# A helical minibinder against an acyl-CoA thioesterase domain

The target, an acyl-CoA thioesterase domain-containing protein from Henriciella sp.: MTKDAGLTDSLPDLQIKAPGDAVAKLPEGADESVLSALIIRAMQAHADSLAEARQARTVSVSLDMTGKPFAGGEVSLRSKVDRQTRTIIFMGGELCVQGDVIQKATAIFRLTEAG

The starting binder, 77 residues long: QDLWDIARDRLAKIFGVESKKEADDITDQFLEYYLVGELDLNDPAARRFKEYFNNLSEEKKQLGFKAVKEYVKLKMQ

A model of the two together, with the target as the first chain:
């Protein structure tokens, strides 16, 4: 068994509670890149829920680190559609612990036909 | 004031359209063109946008790109 069977296999499970509302549990000392991967995955899942028969492809992502420390535990990943045209989604997202925002994100997705 | 409304109103003036729906459509299509570099010409709104855009002076085309670029910049903050 390879240690690196798939990068996504090594990331914490992301539990989608509803579109734009996800949680994950992280160990103490989780790397900041893991937090970033989670909020990006959460926003992707939210965009996917809006795509219906189309595909949501990332055009751009911007991440802001607030500088607040993270000591592990349950994180809340919330995202909100800021604007949606026929083919473009502007989305904001936050990774929070007990109400404290640890990371903020903004993303642009393009909705393209699947085939 | 809503950033979308600001961008739409600027583009409506640049393109010379008075209909809110037409201005929204132009703004949508210009955003896609700016962000992706192409248009879906199976969409009648994209065909109308292309016609309007091609009839703009170069100066007005640049003003249009400036308006859309500013909208995206502020949204990505």
């Amino acid at each position: 068994m390879t240690k690196d069977a798939g990068l996504t296999d090594s990331l914490p499970d992301l539990q989608i509670k509803a579109p734009g509302d996800a949680v994950a549990k992280l160990p103490e000392g989780a790397d900041e890149s893991v937090l970033s991967a989670l909020i990006i995955r959460a926003m992707q899942a939210h965009a996917d829920s809006l795509a219906e028969a189309r595909q949501a492809r990332t055009v751009s992502v911007s991440l802001d680190m607030t500088g607040k420390p993270f000591a592990g535990g349950e994180v809340s990943l919330r995202s909100k559609v800021d604007r949606q045209t026929r083919t473009i989604i502007f989305m904001g997202g936050e990774l929070c612990v007990q109400g404290d925002v640890i990371q903020k994100a903004t993303a642009i997705f393009r909705l393209t036909e699947a085939g | 004031q809503d950033l979308w409304d600001i961008a739409r109103d600027r583009l409506a003036k640049i393109f010379g359209v008075e209909s809110k729906k037409e201005a929204d459509d132009i703004t949508d299509q210009f955003l896609e063109y700016y962000l992706v570099g192409e248009l879906d010409l199976n969409d009648p709104a994209a065909r109308r946008f292309k016609e309007y855009f091609n009839n703009l002076s170069e100066e007005k085309k640049q003003l249009g790109f400036k308006a859309v670029k500013e909208y995206v910049k502020l949204k990505m903050q």

The site is a stretch of the target's β-sheet and adjoining loops. Its I88, F90 and I108 form a hydrophobic patch, bordered by D82, T85, T87 and the arginines R83, R86 and R110. The binder meets it mainly with helix 2, the following loop and helix 4, plus W4 from helix 1.

All structures and changes in binding here are computed predictions, not laboratory measurements. Each trial mutates the incumbent, the best design so far, and is compared with it.

## Helix 4 and the sheet

Trial 1 makes Y71M in helix 4, and predicted binding is much stronger. The tyrosine lay against the target's F90, whereas the methionine has no steady target contact. Instead, the binder's W4 gains contact with F90 and a hydrogen bond to the target's D82, so the benefit may be indirect. M71 is carried forward.

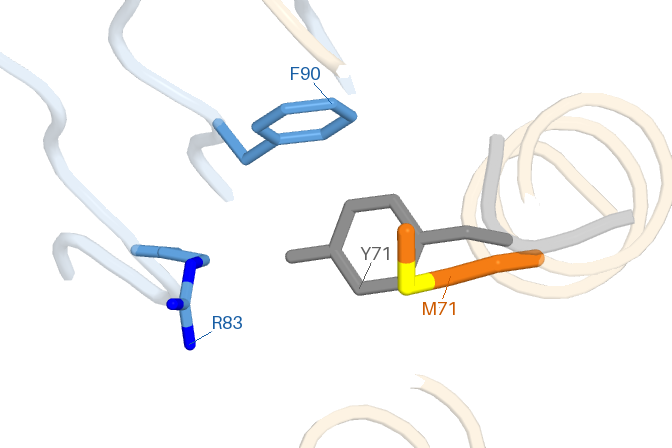
Y71M near the target's R83 and F90, with the old side chain gray, the new one orange and target residues blue. Here and below, any dashes link polar atoms that lie close in one sampled model; the description keeps to bonds found in a majority of the models.

Trial 2, L74E in the same helix, gives much weaker predicted binding. Neither side chain holds a target contact, yet the binder's W4 loses target D82, and its D24 loses a salt bridge to target R83. Perhaps the leucine supports the binder's own fold in a way a charged residue cannot.

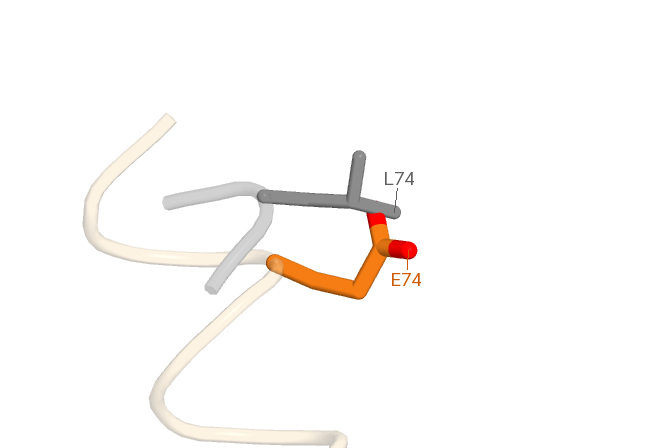
L74E, with no target residue close enough to draw.

Trial 3 pairs L3A in helix 1 with K75E in helix 4, and predicted binding is far weaker. Position 3 makes no steady target contact either way. Reversing the charge at 75 trades a salt bridge with the target's D82 for one with R83. The pose shifts, moving the binder's W4 from target D82 and F90 to T85. The two mutations' effects cannot be separated.

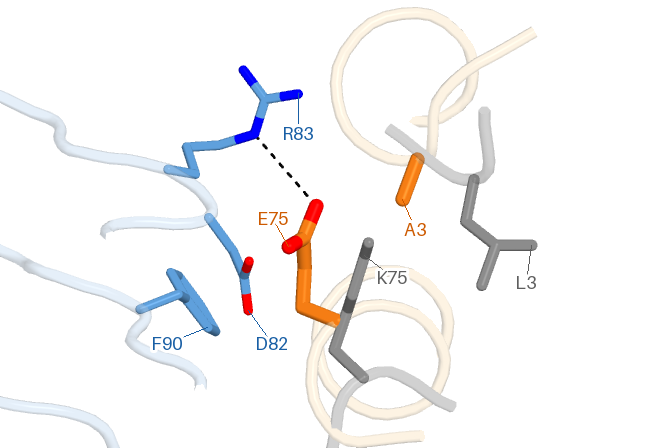
K75E and L3A, with the target's D82, R83 and F90.

With M76Q in trial 4, predicted binding is much weaker. The methionine, in helix 4, lies across the target's S60, V61, T106 and I108, while the glutamine variant has no reliable placement. An amide is probably a poor substitute for a greasy side chain here.

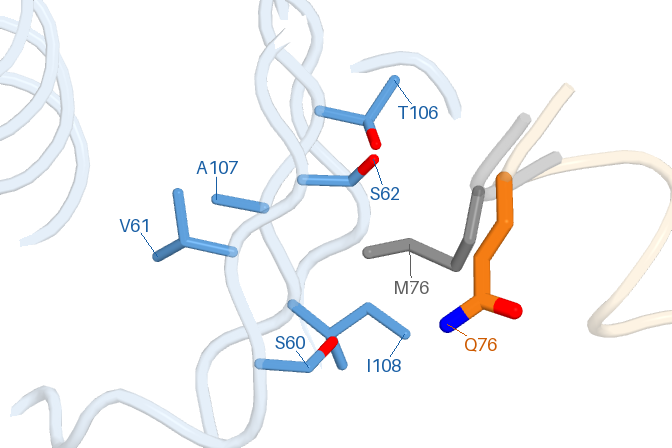
M76Q beside the target's S60, V61, T106 and I108.

## The loop and the hydrophobic patch

Trial 5 puts D40Y in the loop after helix 2; predicted binding is far weaker. The aspartate formed a salt bridge with the target's R86, and the tyrosine only grazes R110. The binder's L35 also loses target F90. A short acidic group seems better suited to this arginine-rich edge.

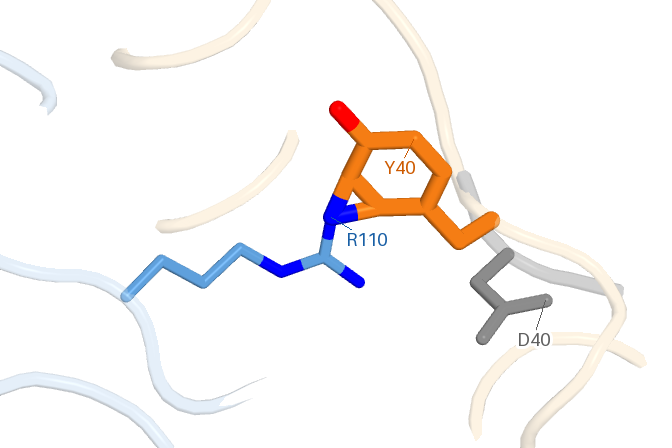
D40Y near the target's R110, with the old binder overlaid on the new pose.

Trial 6 tries M76W, and predicted binding comes out much weaker. Methionine's fit against the target's T106 and I108 gives way to an uncertain pose. Tryptophan is hydrophobic too, so its bulk and rigidity may be the difficulty.

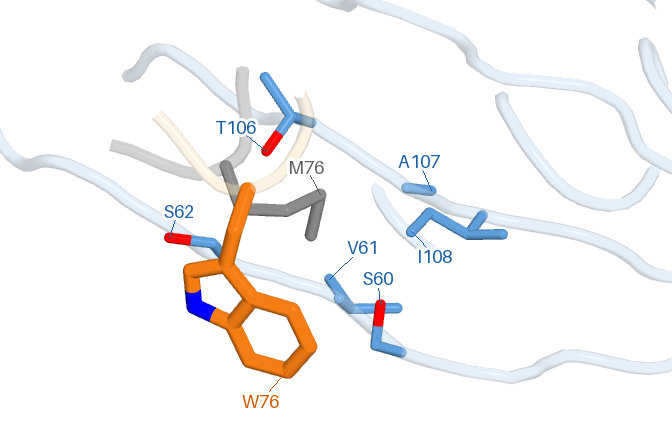
M76W with the target's S60, V61, T106 and I108.

For D28Y in helix 2, trial 7, predicted binding is far weaker. The aspartate paired with the target's R83 and touched T85. Tyrosine removes the charge and adds a large ring, and the binder can no longer be placed with confidence.

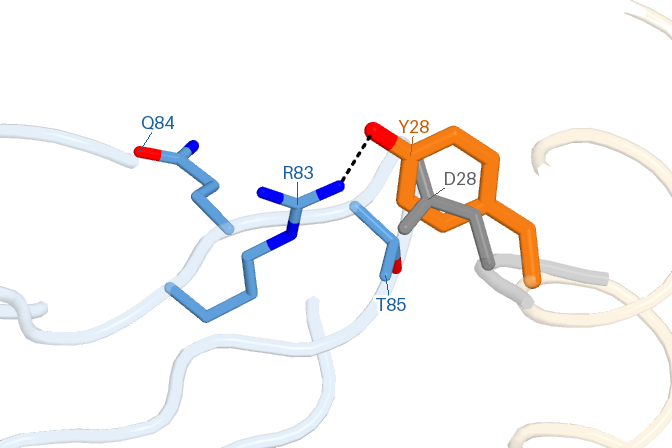
D28Y beside the target's R83, Q84 and T85.

Trial 8 combines L35K in helix 2 with V72L in helix 4, leaving predicted binding much weaker. L35 covered the target's I88, F90 and I108, and V72 touched F90; the variant has no dependable pose. A lysine on that patch is chemically suspect, but the larger residue at 72 could also contribute.

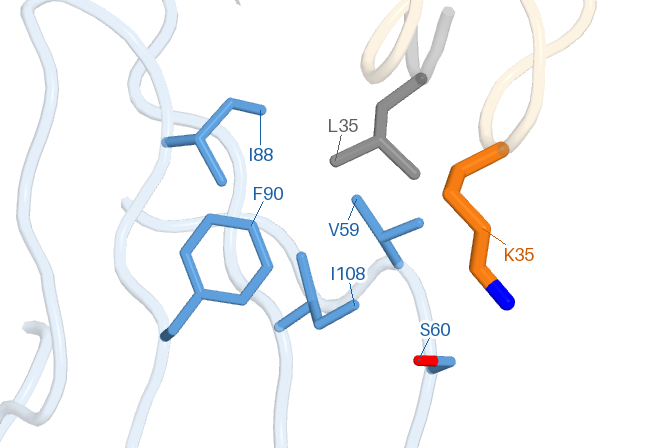
L35K over the target's I88, F90 and I108.

## Around the target's R83 and F90

Trial 9 makes L31T in helix 2 together with K75R, and predicted binding is about the same. Leucine rested on the target's F90, while threonine only brushes it and I88. The arginine contacts F90 but gives up the lysine's salt bridge to target D82. In the shifted pose, the binder's D2 and D5 pair with target R83, so gains may offset losses. The incumbent stays.

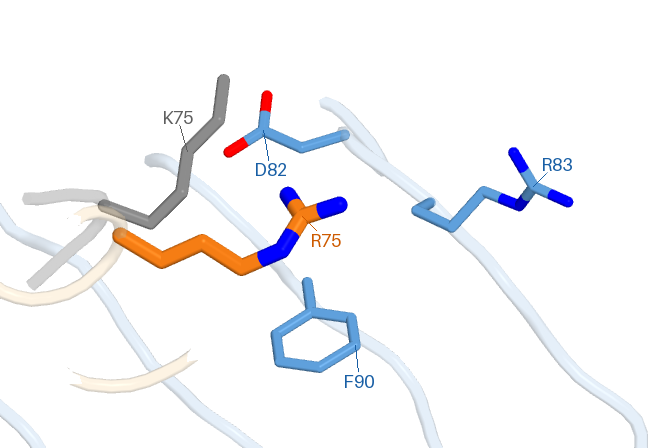
K75R with the target's D82, R83 and F90.

Trial 10 combines M71F with K75E, and predicted binding is stronger. Where methionine made no steady contact, F71 lies against the target's R83 and F90. E75 touches both and forms a salt bridge with R83, replacing the lysine's link to D82. The pose shifts, with the binder's D2 reaching R83 and W4 moving to target T85.

Aromatic packing beside an ion pair is a plausible explanation, but neither mutation earns the credit alone, and K75E fared differently alongside L3A. Both are carried forward.

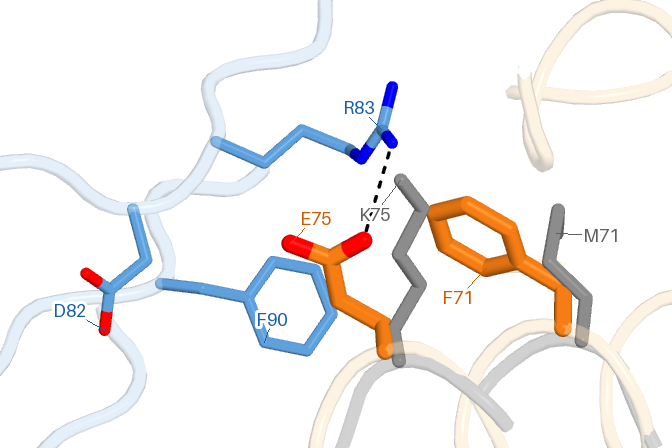
K75E and M71F near the target's D82, R83 and F90, with the old binder overlaid on the new pose.

## The loop and the end of helix 4

Predicted binding is much weaker in trial 11, the loop mutation L39K. Leucine only skimmed the target's R110, and lysine skims V59. Farther off, the binder's D28 loses a backbone hydrogen bond to target T87, and its E32 leaves target I88. The slight direct contacts do not explain so large an effect.

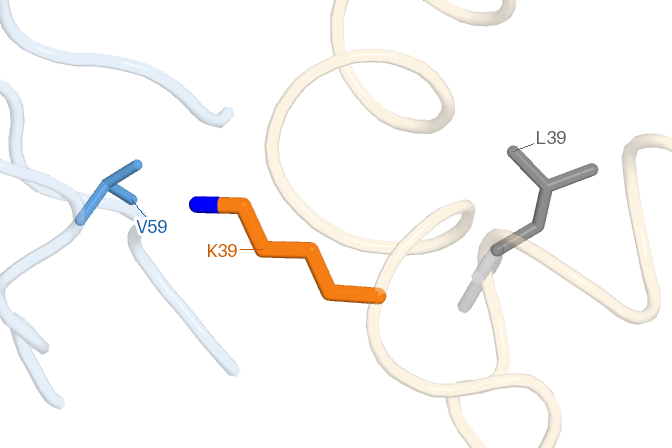
L39K near the target's V59, with the old binder overlaid on the new pose.

Trial 12 repeats M76W on the current incumbent, and predicted binding is far weaker. Methionine now sits on the target's F90 and I108. Tryptophan keeps both and adds T106 and A107, but the binder's E75 loses F90 and its D28 loses packing against target R86. The ring may win its extra contacts by displacing other parts of the interface.

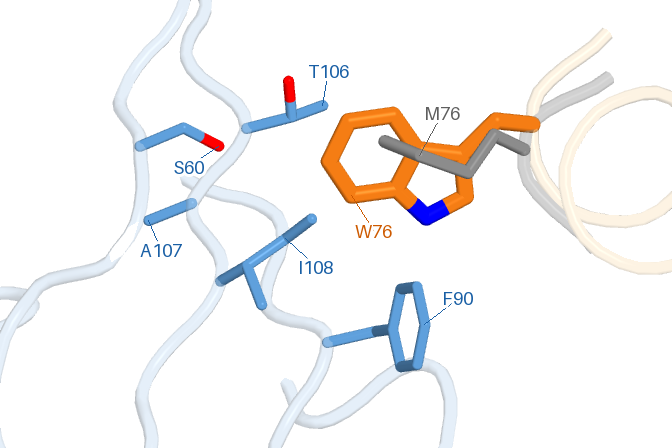
M76W against the target's F90, T106, A107 and I108.

D40T, in trial 13, makes predicted binding weaker. In this pose the aspartate touches the target's T112 and hydrogen-bonds to the backbone of E113. Threonine bonds to target R110 instead, and the binder's D28 loses hydrogen bonds to target R86 and T87. The aspartate probably helps hold the loop, and with it helix 2, in position.

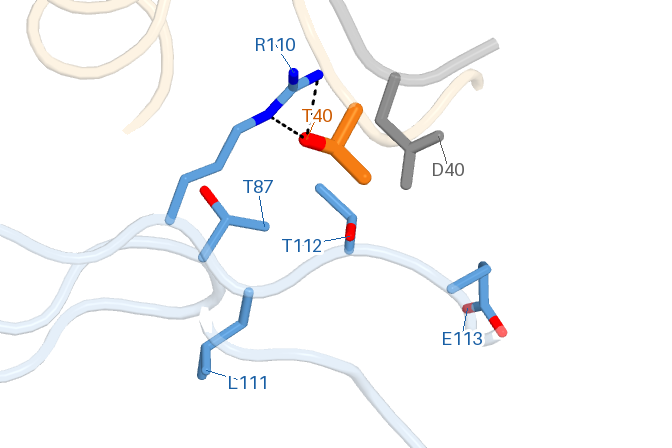
D40T among the target's R110, T112 and E113.

## Helix 2 and its neighbours

Trial 14 is L31I, and predicted binding is much weaker. Leucine contacts the target's I88 and F90; isoleucine just reaches F90. Branching near the backbone may spoil the fit. Threonine also made little contact here, though its trial came out level with a second mutation and a shifted pose.

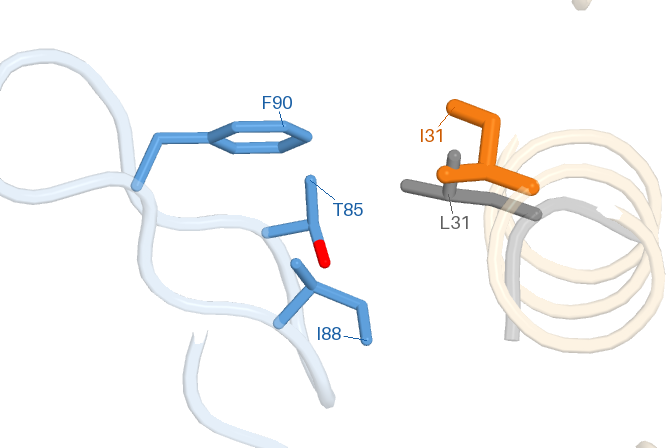
L31I with the target's T85, I88 and F90.

In trial 15, E75Y yields weaker predicted binding. Tyrosine spreads over the target's F90, T106 and I108 and hydrogen-bonds to D82 and the M91 backbone. However, the glutamate's salt bridge to target R83 is gone, and as the pose shifts the binder's D2 loses R83 too. The broader contact apparently does not compensate.

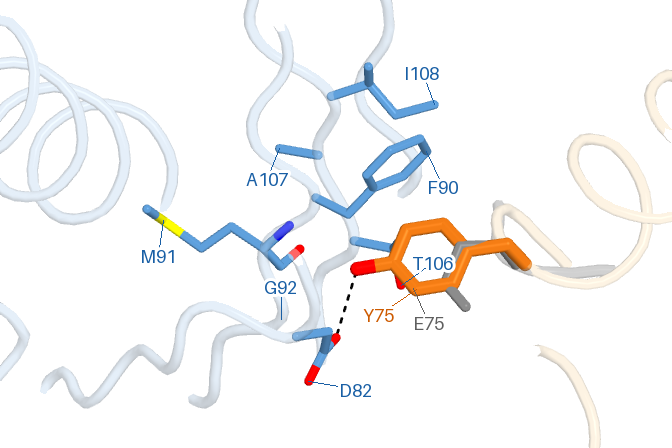
E75Y near the target's D82, F90, M91 and T106, with the old binder overlaid on the new pose.

Trial 16 pairs D28E with the loop mutation N42E, and predicted binding is weaker. D28 hydrogen-bonded to the target's T85 and T87 and to the backbone of R86 and T87, and formed a salt bridge with R86. The longer glutamate merely rests against T85. Position 42 loses faint contacts with target E113 and G115. The lost network is the likelier cause, though it is not tested alone.

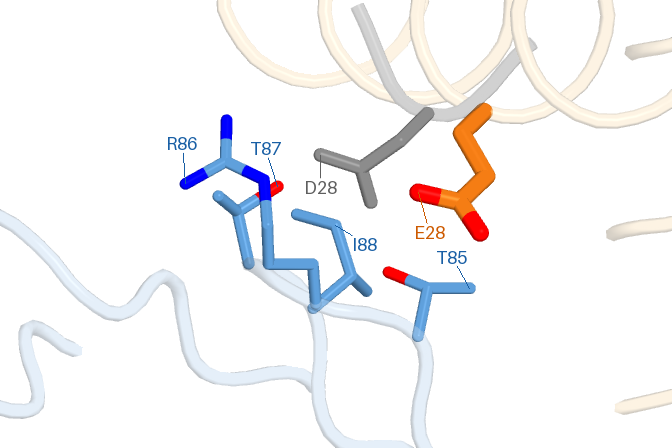
D28E at the target's T85, R86, T87 and I88.

Trial 17 makes E32Y in helix 2, and predicted binding is stronger. Glutamate touched the target's I88 and formed a salt bridge with R110. Tyrosine keeps contact with both, hydrogen-bonds to R110 and adds T87. Its ring probably covers this partly hydrophobic surface better while still offering the arginine a polar partner. Y32 is kept.

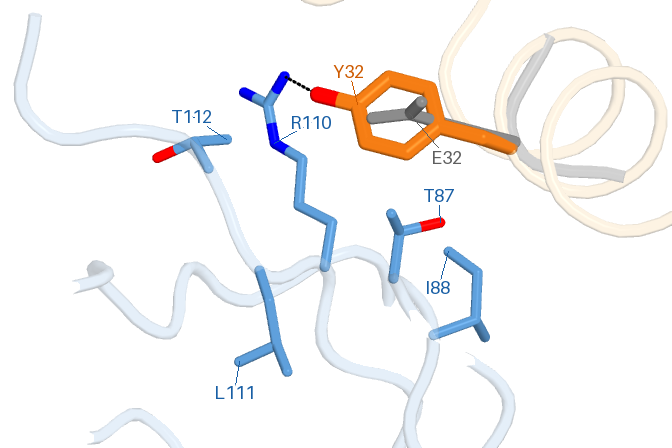
E32Y against the target's T87, I88 and R110.

## What the target wants

The best design comes from trial 17 and differs from the start by E32Y, Y71F and K75E. Its modelled interface is confident, and its predicted binding is much stronger than the start's.

The final sequence: QDLWDIARDRLAKIFGVESKKEADDITDQFLYYYLVGELDLNDPAARRFKEYFNNLSEEKKQLGFKAVKEFVKLEMQ

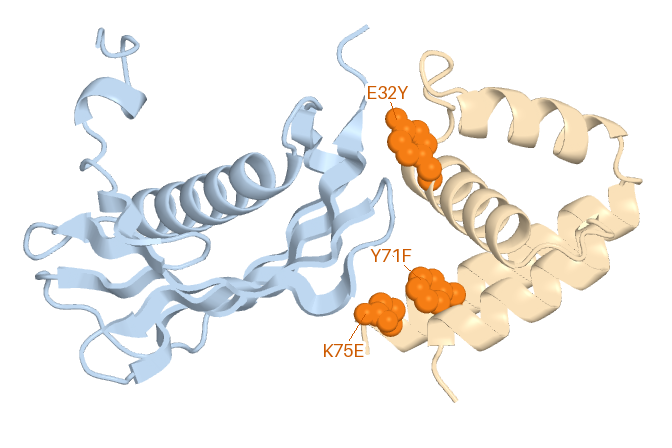
The final complex, with the target pale blue, the binder pale orange and side chains that differ from the start as orange spheres.

The predictions favor a hydrophobic centre of well-fitted side chains: binder L31, L35 and M76 over the target's I88, F90 and I108. Beside them, F71 and E75 work as a pair against the target's R83 and F90, with binder D2 also meeting R83.

At the rim, they favor short aspartates at binder positions 28 and 40, the first bonding into the target's T85–T87 loop and the second to the E113 backbone. Tyrosine suits position 32, next to target R110, which binder E38 still pairs with.

They disfavor glutamine or tryptophan at 76, isoleucine at 31, tyrosine at 28, 40 or 75, and probably lysine at 35. Binder L39 and L74 hardly meet the target, yet the charged replacements tried there give much weaker predicted binding. Throughout, a new contact appears worthwhile only if the surrounding ones still fit.